Mutating a minibinder against a primosomal protein N C-terminal domain-containing protein

The target is a primosomal protein N C-terminal domain-containing protein from a Candidatus Aminicenantes bacterium.

Target sequence: MREQLGYPPFSHLACLRLRGNSKKQTAEAVRDLSRGIRDILLRWPKRRKEIQVLGPVEAPISRIKGKYRWQILVKSKSASLLQHLLNEIERLSKKLLRSSGVHLILDVDPYQMI

Starting binder sequence: PSYDERFRRALAAGDEEEMRRVARELFREHGVPITPEKLEMFLRLAKRFSRFLPLTRILDFVAS

Computed backbone of the complex, before any changes:
């Protein structure tokens, strides 16, 4: 029997990956970016509950030496709201990560990575 | 033992069936419908993040 009522909308997922060669600088960049994301969401008091955030968490240490990786996941049922958040995050990251050696990669719809 | 400890133990042992049992029990205990999409998302996230975050935090992310 197919359920026709209460069908949940699709959620849109993005993964923010931070990678750097310095443990301390990478962790600091992640902390600063996480704070910036929280500050962005605080400016959206009516819509911030439409965004779910998981992390930041450090990825397990790989056999690739000197690489420190962190992830933040963001999810929303609103594609436009998610994209708006990602645009703000990208603008923030250009300022935060300039000359730091820490790189941000935005991976929208990362089902292969989950 | 807690769901978190069971899951971490199962993960360390590579015990996929136990990981799935823990996930299904956790879903049921919290009233979250078990769908293939949510279960697989939960398992992938929990394998990556359960050492750093409580399983209930991961469940809340997946269920919402």
């Amino acid at each position: 029997m197919r359920e026709q009522l209460g069908y949940p909308p699709f959620s849109h997922l993005a993964c923010l990956r931070l990678r750097g060669n310095s443990k301390k600088q990478t962790a600091e960049a992640v902390r600063d970016l996480s704070r910036g994301i929280r500050d962005i969401l605080l400016r959206w008091p009516k819509r911030r509950k439409e965004i779910q955030v998981l992390g930041p968490v450090e990825a397990p240490i790989s056999r690739i030496k000197g690489k420190y990786r962190w992830q933040i996941l963001v999810k929303s049922k609103s594609a436009s709201l998610l994209q708006h958040l990602l645009n703000e995050i990208e603008r923030l990251s250009k300022k935060l990560l300039r000359s730091s050696g820490v790189h941000l990669i935005l991976d929208v719809d990362p089902y292969q990575m989950i | 033992p807690s769901y978190d400890e069971r899951f971490r133990r199962a993960l360390a042992a590579g015990d996929e069936e136990e990981m799935r049992r823990v996930a299904r029990e956790l879903f049921r205990e919290h009233g979250v419908p078990i769908t293939p999409e949510k279960l697989e998302m939960f398992l992938r996230l929990a394998k990556r993040f359960s050492r750093f975050l409580p399983l209930t935090r991961i469940l809340d992310f997946v269920a919402s």

All structures and binding outcomes here are computed predictions, and none has been measured.

1. What happens when the starting binder receives Phe52Tyr + Val62Tyr? Result: Predicted affinity decreases, and the starting design stays. The binder's loop residue Phe52 originally rests on target Val57, while Val62, in helix 4, hydrogen-bonds through its backbone to target Lys75. The variant cannot be placed reliably, so we cannot tell whether the added hydroxyl at 52 or the added bulk at 62 is responsible.

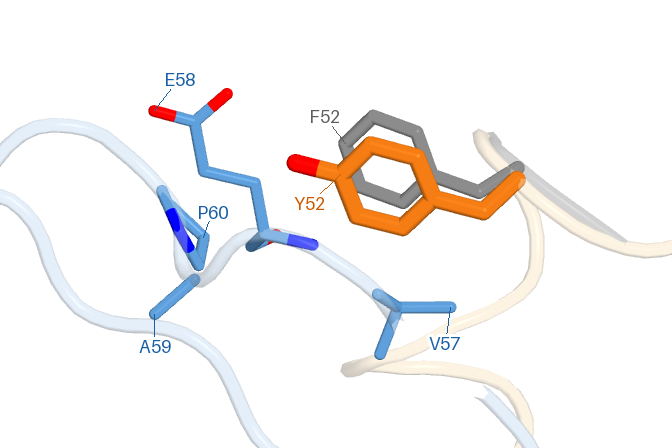
Phe52Tyr near target Val57 and Pro60, overlaid on the earlier pose, with the old side chain gray, the new one orange and target residues blue. Throughout, dashed lines are the polar contacts of just the one model drawn; the text counts only contacts that most of the models share.

2. How does the binder respond to Met41Glu + Phe49Tyr, both in helix 3? Result: Predicted affinity is about the same, and neither mutation is kept. Met41 has no stable contact, whereas Glu41 forms a salt bridge with target Lys75. Tyr49 still meets target Val57 and hydrogen-bonds to Gln71, but gives up the phenylalanine's packing on Leu54 and Leu73. The polar gains may simply offset the hydrophobic losses.

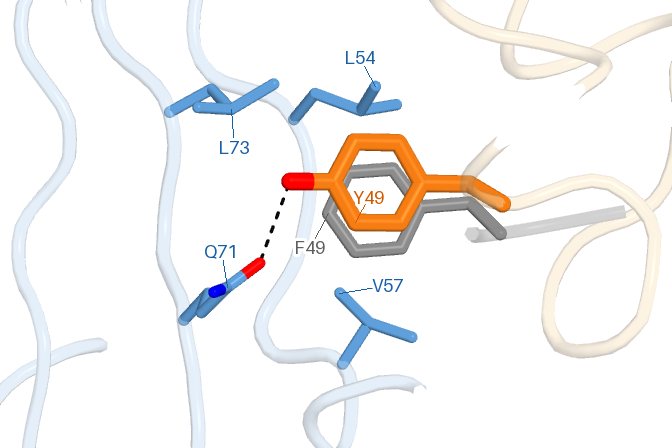
Phe49Tyr with target Leu54, Val57, Gln71 and Leu73.

3. What if Phe49Tyr comes with a different partner, as Leu45Glu + Phe49Tyr? Result: The pair decreases predicted affinity, and the model finds no dependable pose. Leu45, in helix 3, normally lies against target Leu73 and Ile114. Since Tyr49 is tolerated in trial 2, suspicion falls on Glu45, which would bring a charge to a greasy surface.

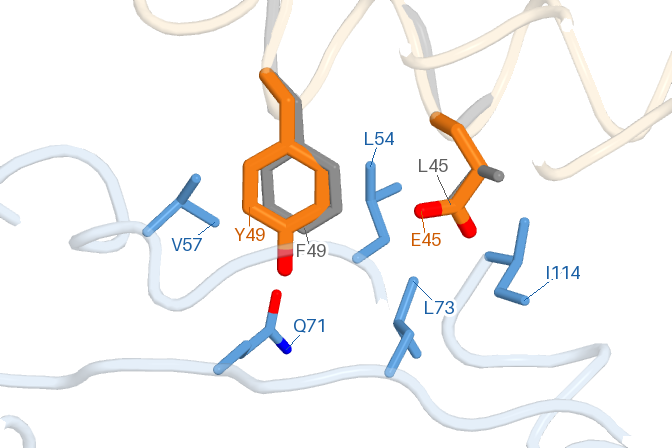
Leu45Glu + Phe49Tyr overlaid on the earlier pose, near target Val57, Gln71, Leu73 and Ile114.

4. Where does Met41Tyr + Ser64Thr take the design? Result: Predicted affinity decreases. Met41 has no lasting contact to lose, and Ser64, the binder's last residue, sits against target Gln52. Both replacements are larger, but with the variant's position uncertain, the contacts do not explain the loss.

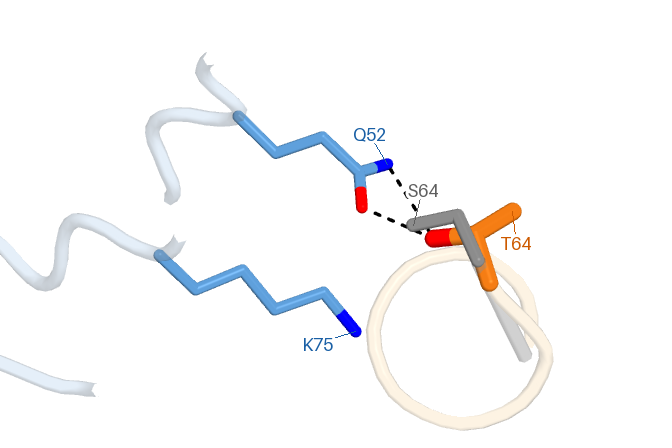
Ser64Thr with target Gln52 and Lys75.

5. What follows from Leu45Pro + Arg48Leu in helix 3? Result: There is a decrease in predicted affinity, with no trustworthy pose. The mutations replace the leucine that covers target Leu73 and Ile114 and the arginine that hydrogen-bonds to target Gln71. Proline lacks the backbone NH that a helix relies on, so a distorted helix is a plausible, though unproven, cause.

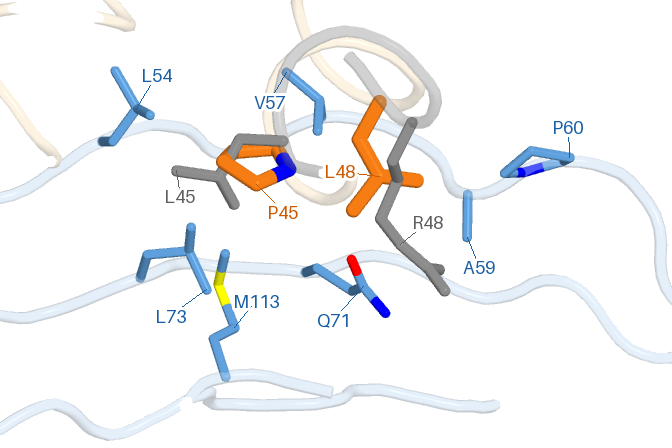
Leu45Pro + Arg48Leu with target residues including Pro60, Gln71, Leu73 and Met113.

6. How does Arg48Ile + Ser64Gln compare with the starting design? Result: Predicted affinity holds roughly steady, so neither is adopted. Arg48 bonds to target Gln71 but also sits near the like charge of target Arg17. Ile48 sheds both the bond and the repulsion and leans on target Met113, perhaps an even trade. Gln64 meets target Gln52 as the serine does.

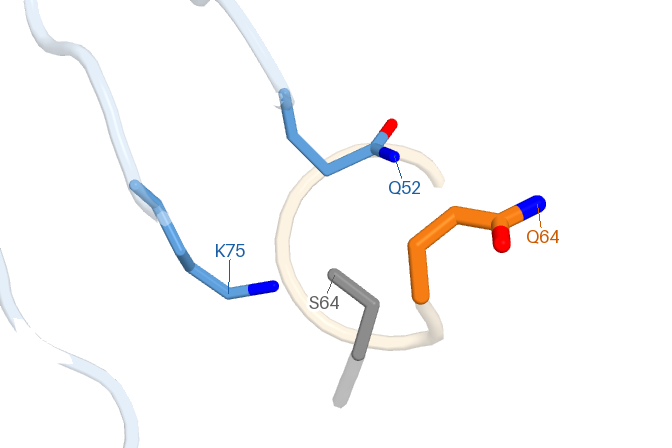
Ser64Gln with target Gln52 and Lys75.

7. What is the effect of Leu45Met + Phe61Ile? Result: Predicted affinity decreases, and the binder's placement becomes uncertain. Phe61, in helix 4, fits against target Leu13, Gln52, Val53, Leu54, Leu73 and Lys75, all on strands, and its backbone hydrogen-bonds to Lys75. A smaller, branched isoleucine probably cannot fill that site as a flat ring does, although the change to Leu45, beside target Leu73 and Ile114, may also contribute.

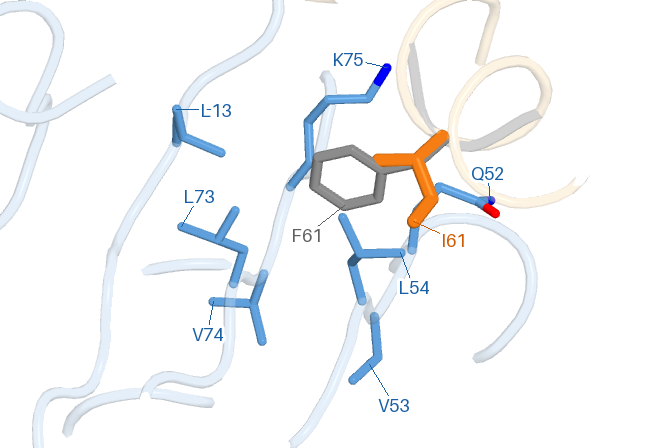
Phe61Ile overlaid on the earlier pose, among target Leu13, Gln52, Leu54, Leu73 and Lys75.

8. What do the neighboring mutations Arg48Lys + Phe49Leu do? Result: They leave predicted affinity essentially unchanged and are not kept. Lys48 exchanges the hydrogen bond to target Gln71 for packing on Ile114, and no longer lies close to target Arg17. Leu49 only grazes target Leu54, Val57, Gln71 and Leu73, where phenylalanine packs firmly on the hydrophobic ones. Either the looser fit costs little or the lysine compensates.

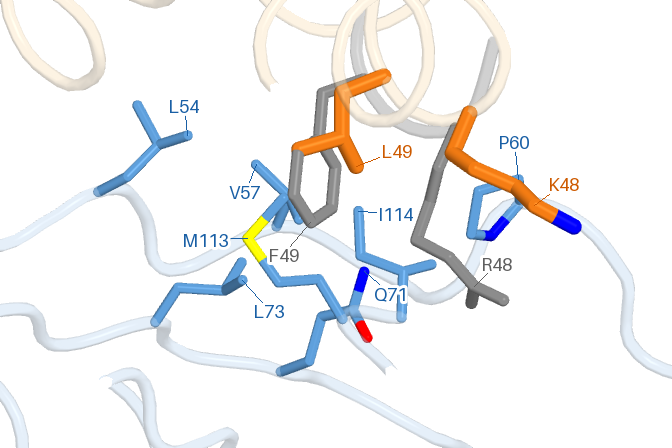
Arg48Lys + Phe49Leu with target residues including Val57, Gln71, Leu73 and Ile114.

9. How about Phe49Asn + Ser64Leu? Result: Predicted affinity decreases, and no reliable complex emerges. Small, polar asparagine seems a poor substitute for the ring over target Leu54, Val57 and Leu73. But Leu64 also puts a hydrophobic group next to polar target Gln52, and the two effects cannot be separated.

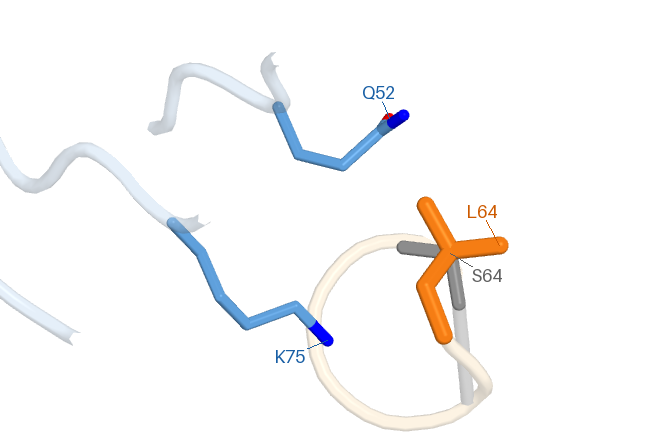
Ser64Leu overlaid on the earlier pose, near target Gln52 and Lys75.

10. What comes of Phe61Met + Val62Thr in helix 4? Result: This combination decreases predicted affinity and leaves the pose in doubt. Both original residues hydrogen-bond to target Lys75 through their backbones, which threonine and methionine could in principle do too. The likelier cost is swapping a rigid ring for a flexible chain in the site around target Leu13, Leu54 and Leu73.

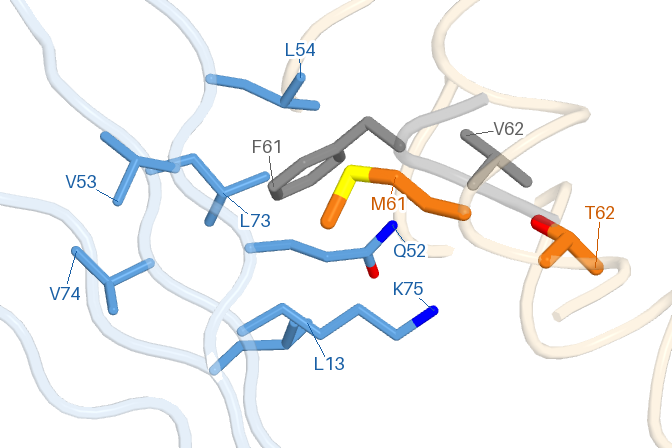
Phe61Met + Val62Thr with target residues including Leu13, Leu54, Leu73 and Lys75.

11. What does the model make of Met41Phe + Phe49Tyr? Result: Predicted affinity increases, and both mutations carry forward into the best design so far. Where methionine has no steady partner, Phe41 packs against target Leu13, Lys75 and Tyr111. Tyr49 no longer reaches target Leu54, but keeps Val57 and Leu73 and both touches and hydrogen-bonds to Gln71. Trial 2 differs only in having Glu41, so alongside Tyr49 the ring is favored over the salt bridge, probably because it buries more nonpolar surface.

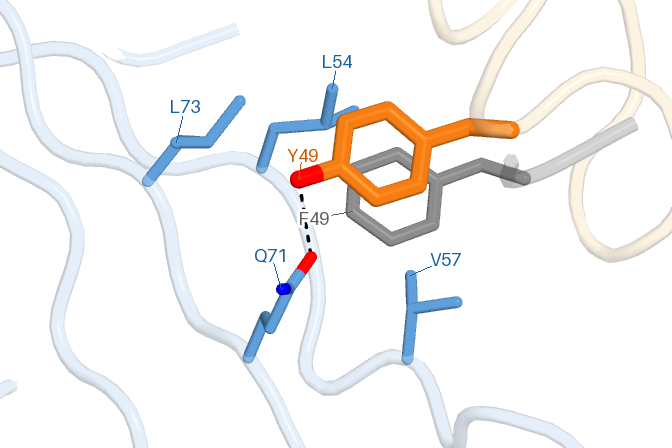
Phe49Tyr with target Leu54, Val57, Gln71 and Leu73.

12. On this new background, what does Tyr49Trp + Phe52Glu do? Result: Predicted affinity decreases sharply, and the pose is unreliable. Tryptophan removes the hydroxyl available to target Gln71 and may be too bulky beside Val57 and Leu73. Glu52 replaces a ring lying on target Val57 and Pro60 with a negative charge near target Glu58. Either could be costly.

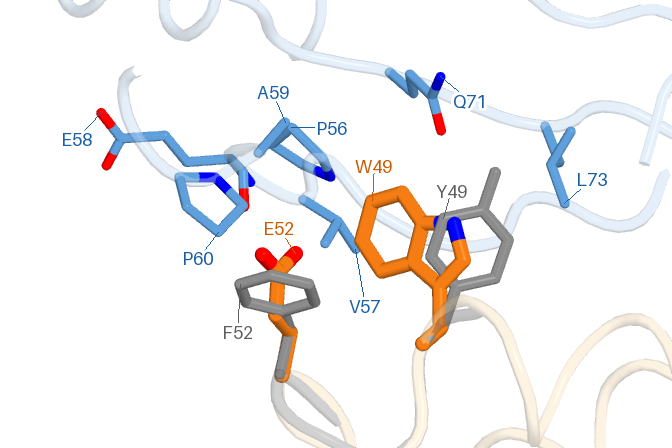
Tyr49Trp + Phe52Glu overlaid on the earlier pose, near target Val57, Glu58, Pro60 and Gln71.

13. How does Leu45Met + Leu53Val fare against the best design so far? Result: Predicted affinity decreases. Met45 adds target Leu73 to the Ile114 contact that leucine makes here, but in the binder's loop the shorter Val53 only brushes target Leu54 and Val57, which Leu53 covers well. Elsewhere, binder Phe41 loses target Lys75 and Tyr111, while binder Val62 regains its backbone bond to Lys75. The lost packing appears to outweigh the gains.

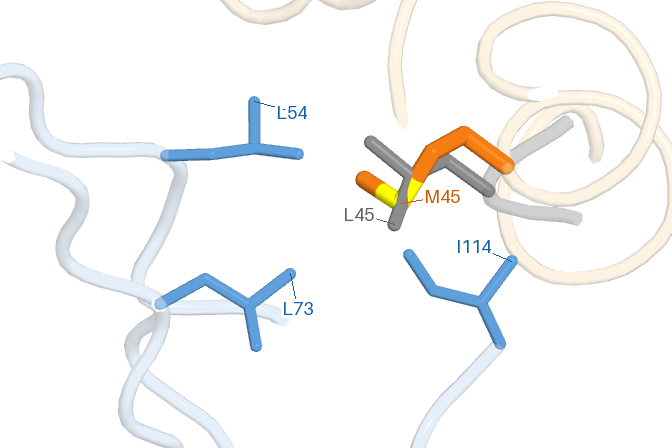
Leu45Met with target Leu54, Leu73 and Ile114.

14. What happens with Glu37Gln + Phe61Ser? Result: Predicted affinity shows a large decrease, with no credible pose. Glu37, in helix 3, rests on target Tyr7, and glutamine keeps its size while removing its charge. Serine is the more drastic change and would probably leave the Phe61 site, between target Leu13, Leu54 and Leu73, largely empty.

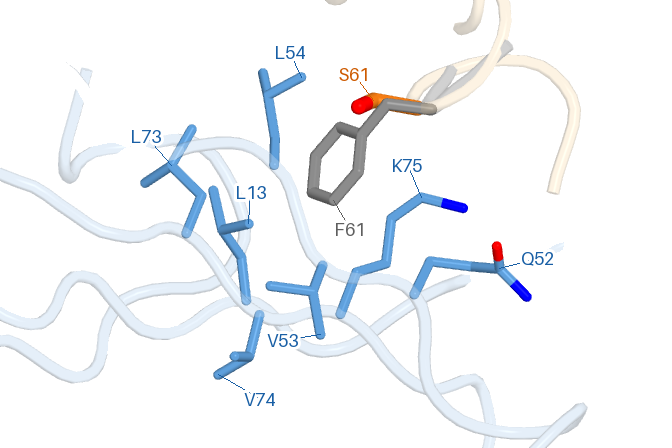
Phe61Ser overlaid on the earlier pose, among target Leu13, Gln52, Leu54, Leu73 and Lys75.

15. And what of Arg57His + Phe61Tyr, both in helix 4? Result: Predicted affinity decreases steeply, and the binder cannot be positioned with confidence. Binder Arg57 makes only glancing contact with target Leu54, so attention turns to position 61. Tyrosine keeps the ring, but its hydroxyl may find neither room nor a partner near target Leu13 and Leu73. An effect of the histidine cannot be excluded.

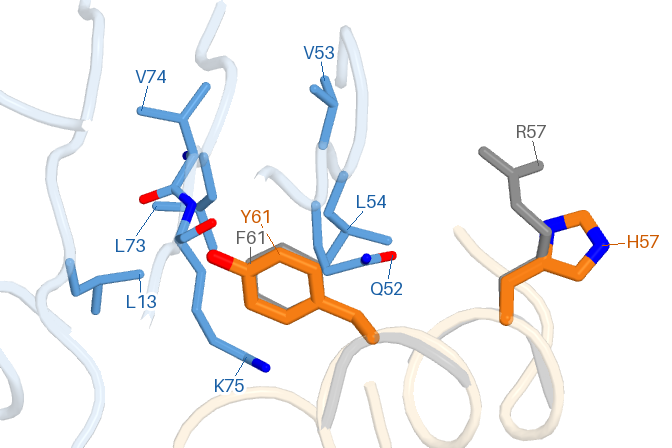
Arg57His + Phe61Tyr overlaid on the earlier pose, near target Leu13, Leu54, Leu73 and Lys75.

16. What does Leu45Asp + Phe61Val bring? Result: It greatly decreases predicted affinity, and the binding mode is unresolved. Aspartate puts a charge where leucine meets target Ile114, and valine is probably too small to span the target strands as Phe61 does. Both remove hydrophobic surface, so neither can be singled out.

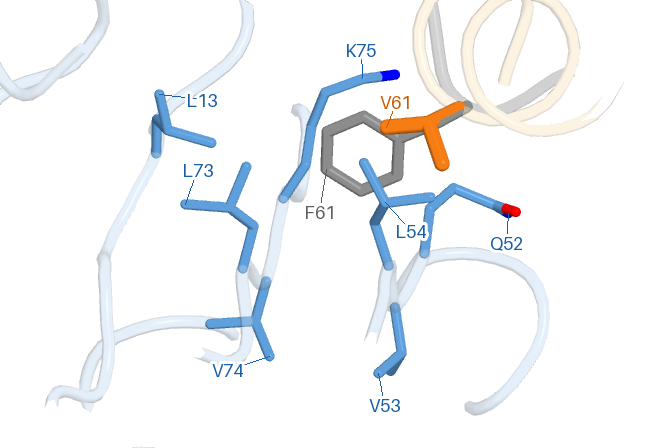
Phe61Val overlaid on the earlier pose, among target Leu13, Gln52, Leu54, Leu73 and Lys75.

17. How does the design respond to Glu37Gln + Phe52Arg? Result: Predicted affinity increases greatly, and both mutations are kept. Gln37 packs on target Gly6 and Pro8, where the glutamate meets Tyr7. Arg52 gives up the ring's contact with target Pro60 but keeps Val57, lies along Glu58 and forms a salt bridge with it. Arginine's long stem and charged tip seem well matched to this loop, in keeping with the loss seen with Glu52, though neither mutation is tested alone.

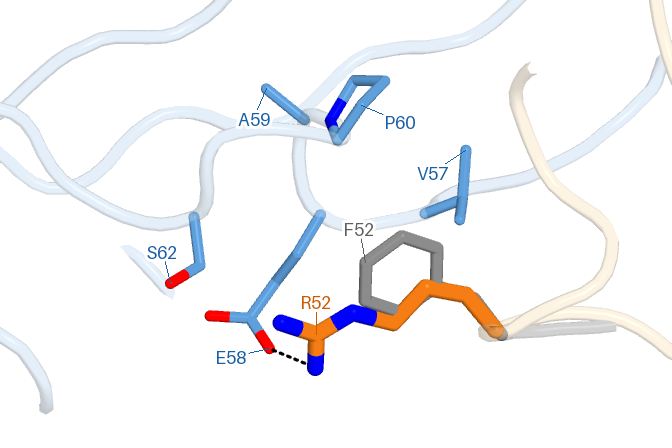
Phe52Arg with target Val57, Glu58, Ala59, Pro60 and Ser62.

The best design overall carries Glu37Gln + Met41Phe + Phe49Tyr + Phe52Arg. Its predicted affinity is far above that of the start, and its interface is modelled with confidence.

Final binder sequence: PSYDERFRRALAAGDEEEMRRVARELFREHGVPITPQKLEFFLRLAKRYSRRLPLTRILDFVAS

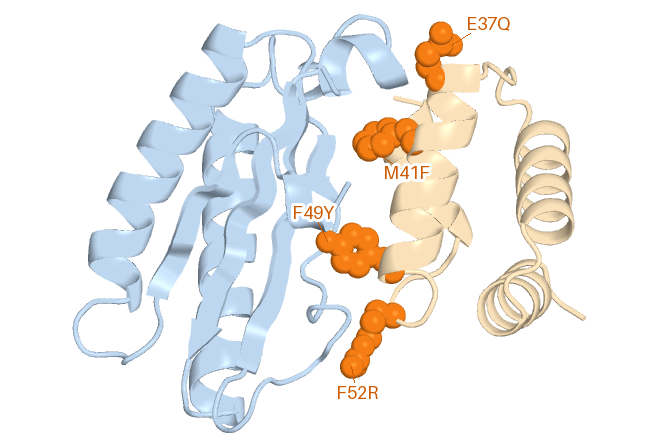
The whole final complex, with the target pale blue, the binder pale orange and the side chains that differ from the start as orange spheres.

So what does this target want from a binder? The predictions favor hydrophobic cover for its strands, centered on phenylalanine at binder position 61 against target Leu13, Leu54 and Leu73, with a backbone hydrogen bond to Lys75. Every variant replacing that ring loses predicted affinity, though each carries a second mutation. They also favor phenylalanine at binder position 41, against target Tyr7, Leu13 and Lys75 in the final model, and leucine at 53, over target Leu54 and Val57. Leucine at 45 is best retained, even though it has no steady contact in the final model.

Around that core, the predictions favor side chains that both pack and make polar contacts: binder Tyr49 for target Val57, Leu73 and Gln71, and binder Arg52 for target Val57 and Glu58. Neutral Gln37 accompanies them beside target Gly6 and Pro8. Binder position 48 tolerates isoleucine or lysine in the pairs tried, and 64 tolerates glutamine. On the evidence of paired mutations, the choices to avoid are acids or proline at 45, asparagine or tryptophan at 49, an acid at 52, a shorter side chain at 53, and any of the tested replacements for Phe61.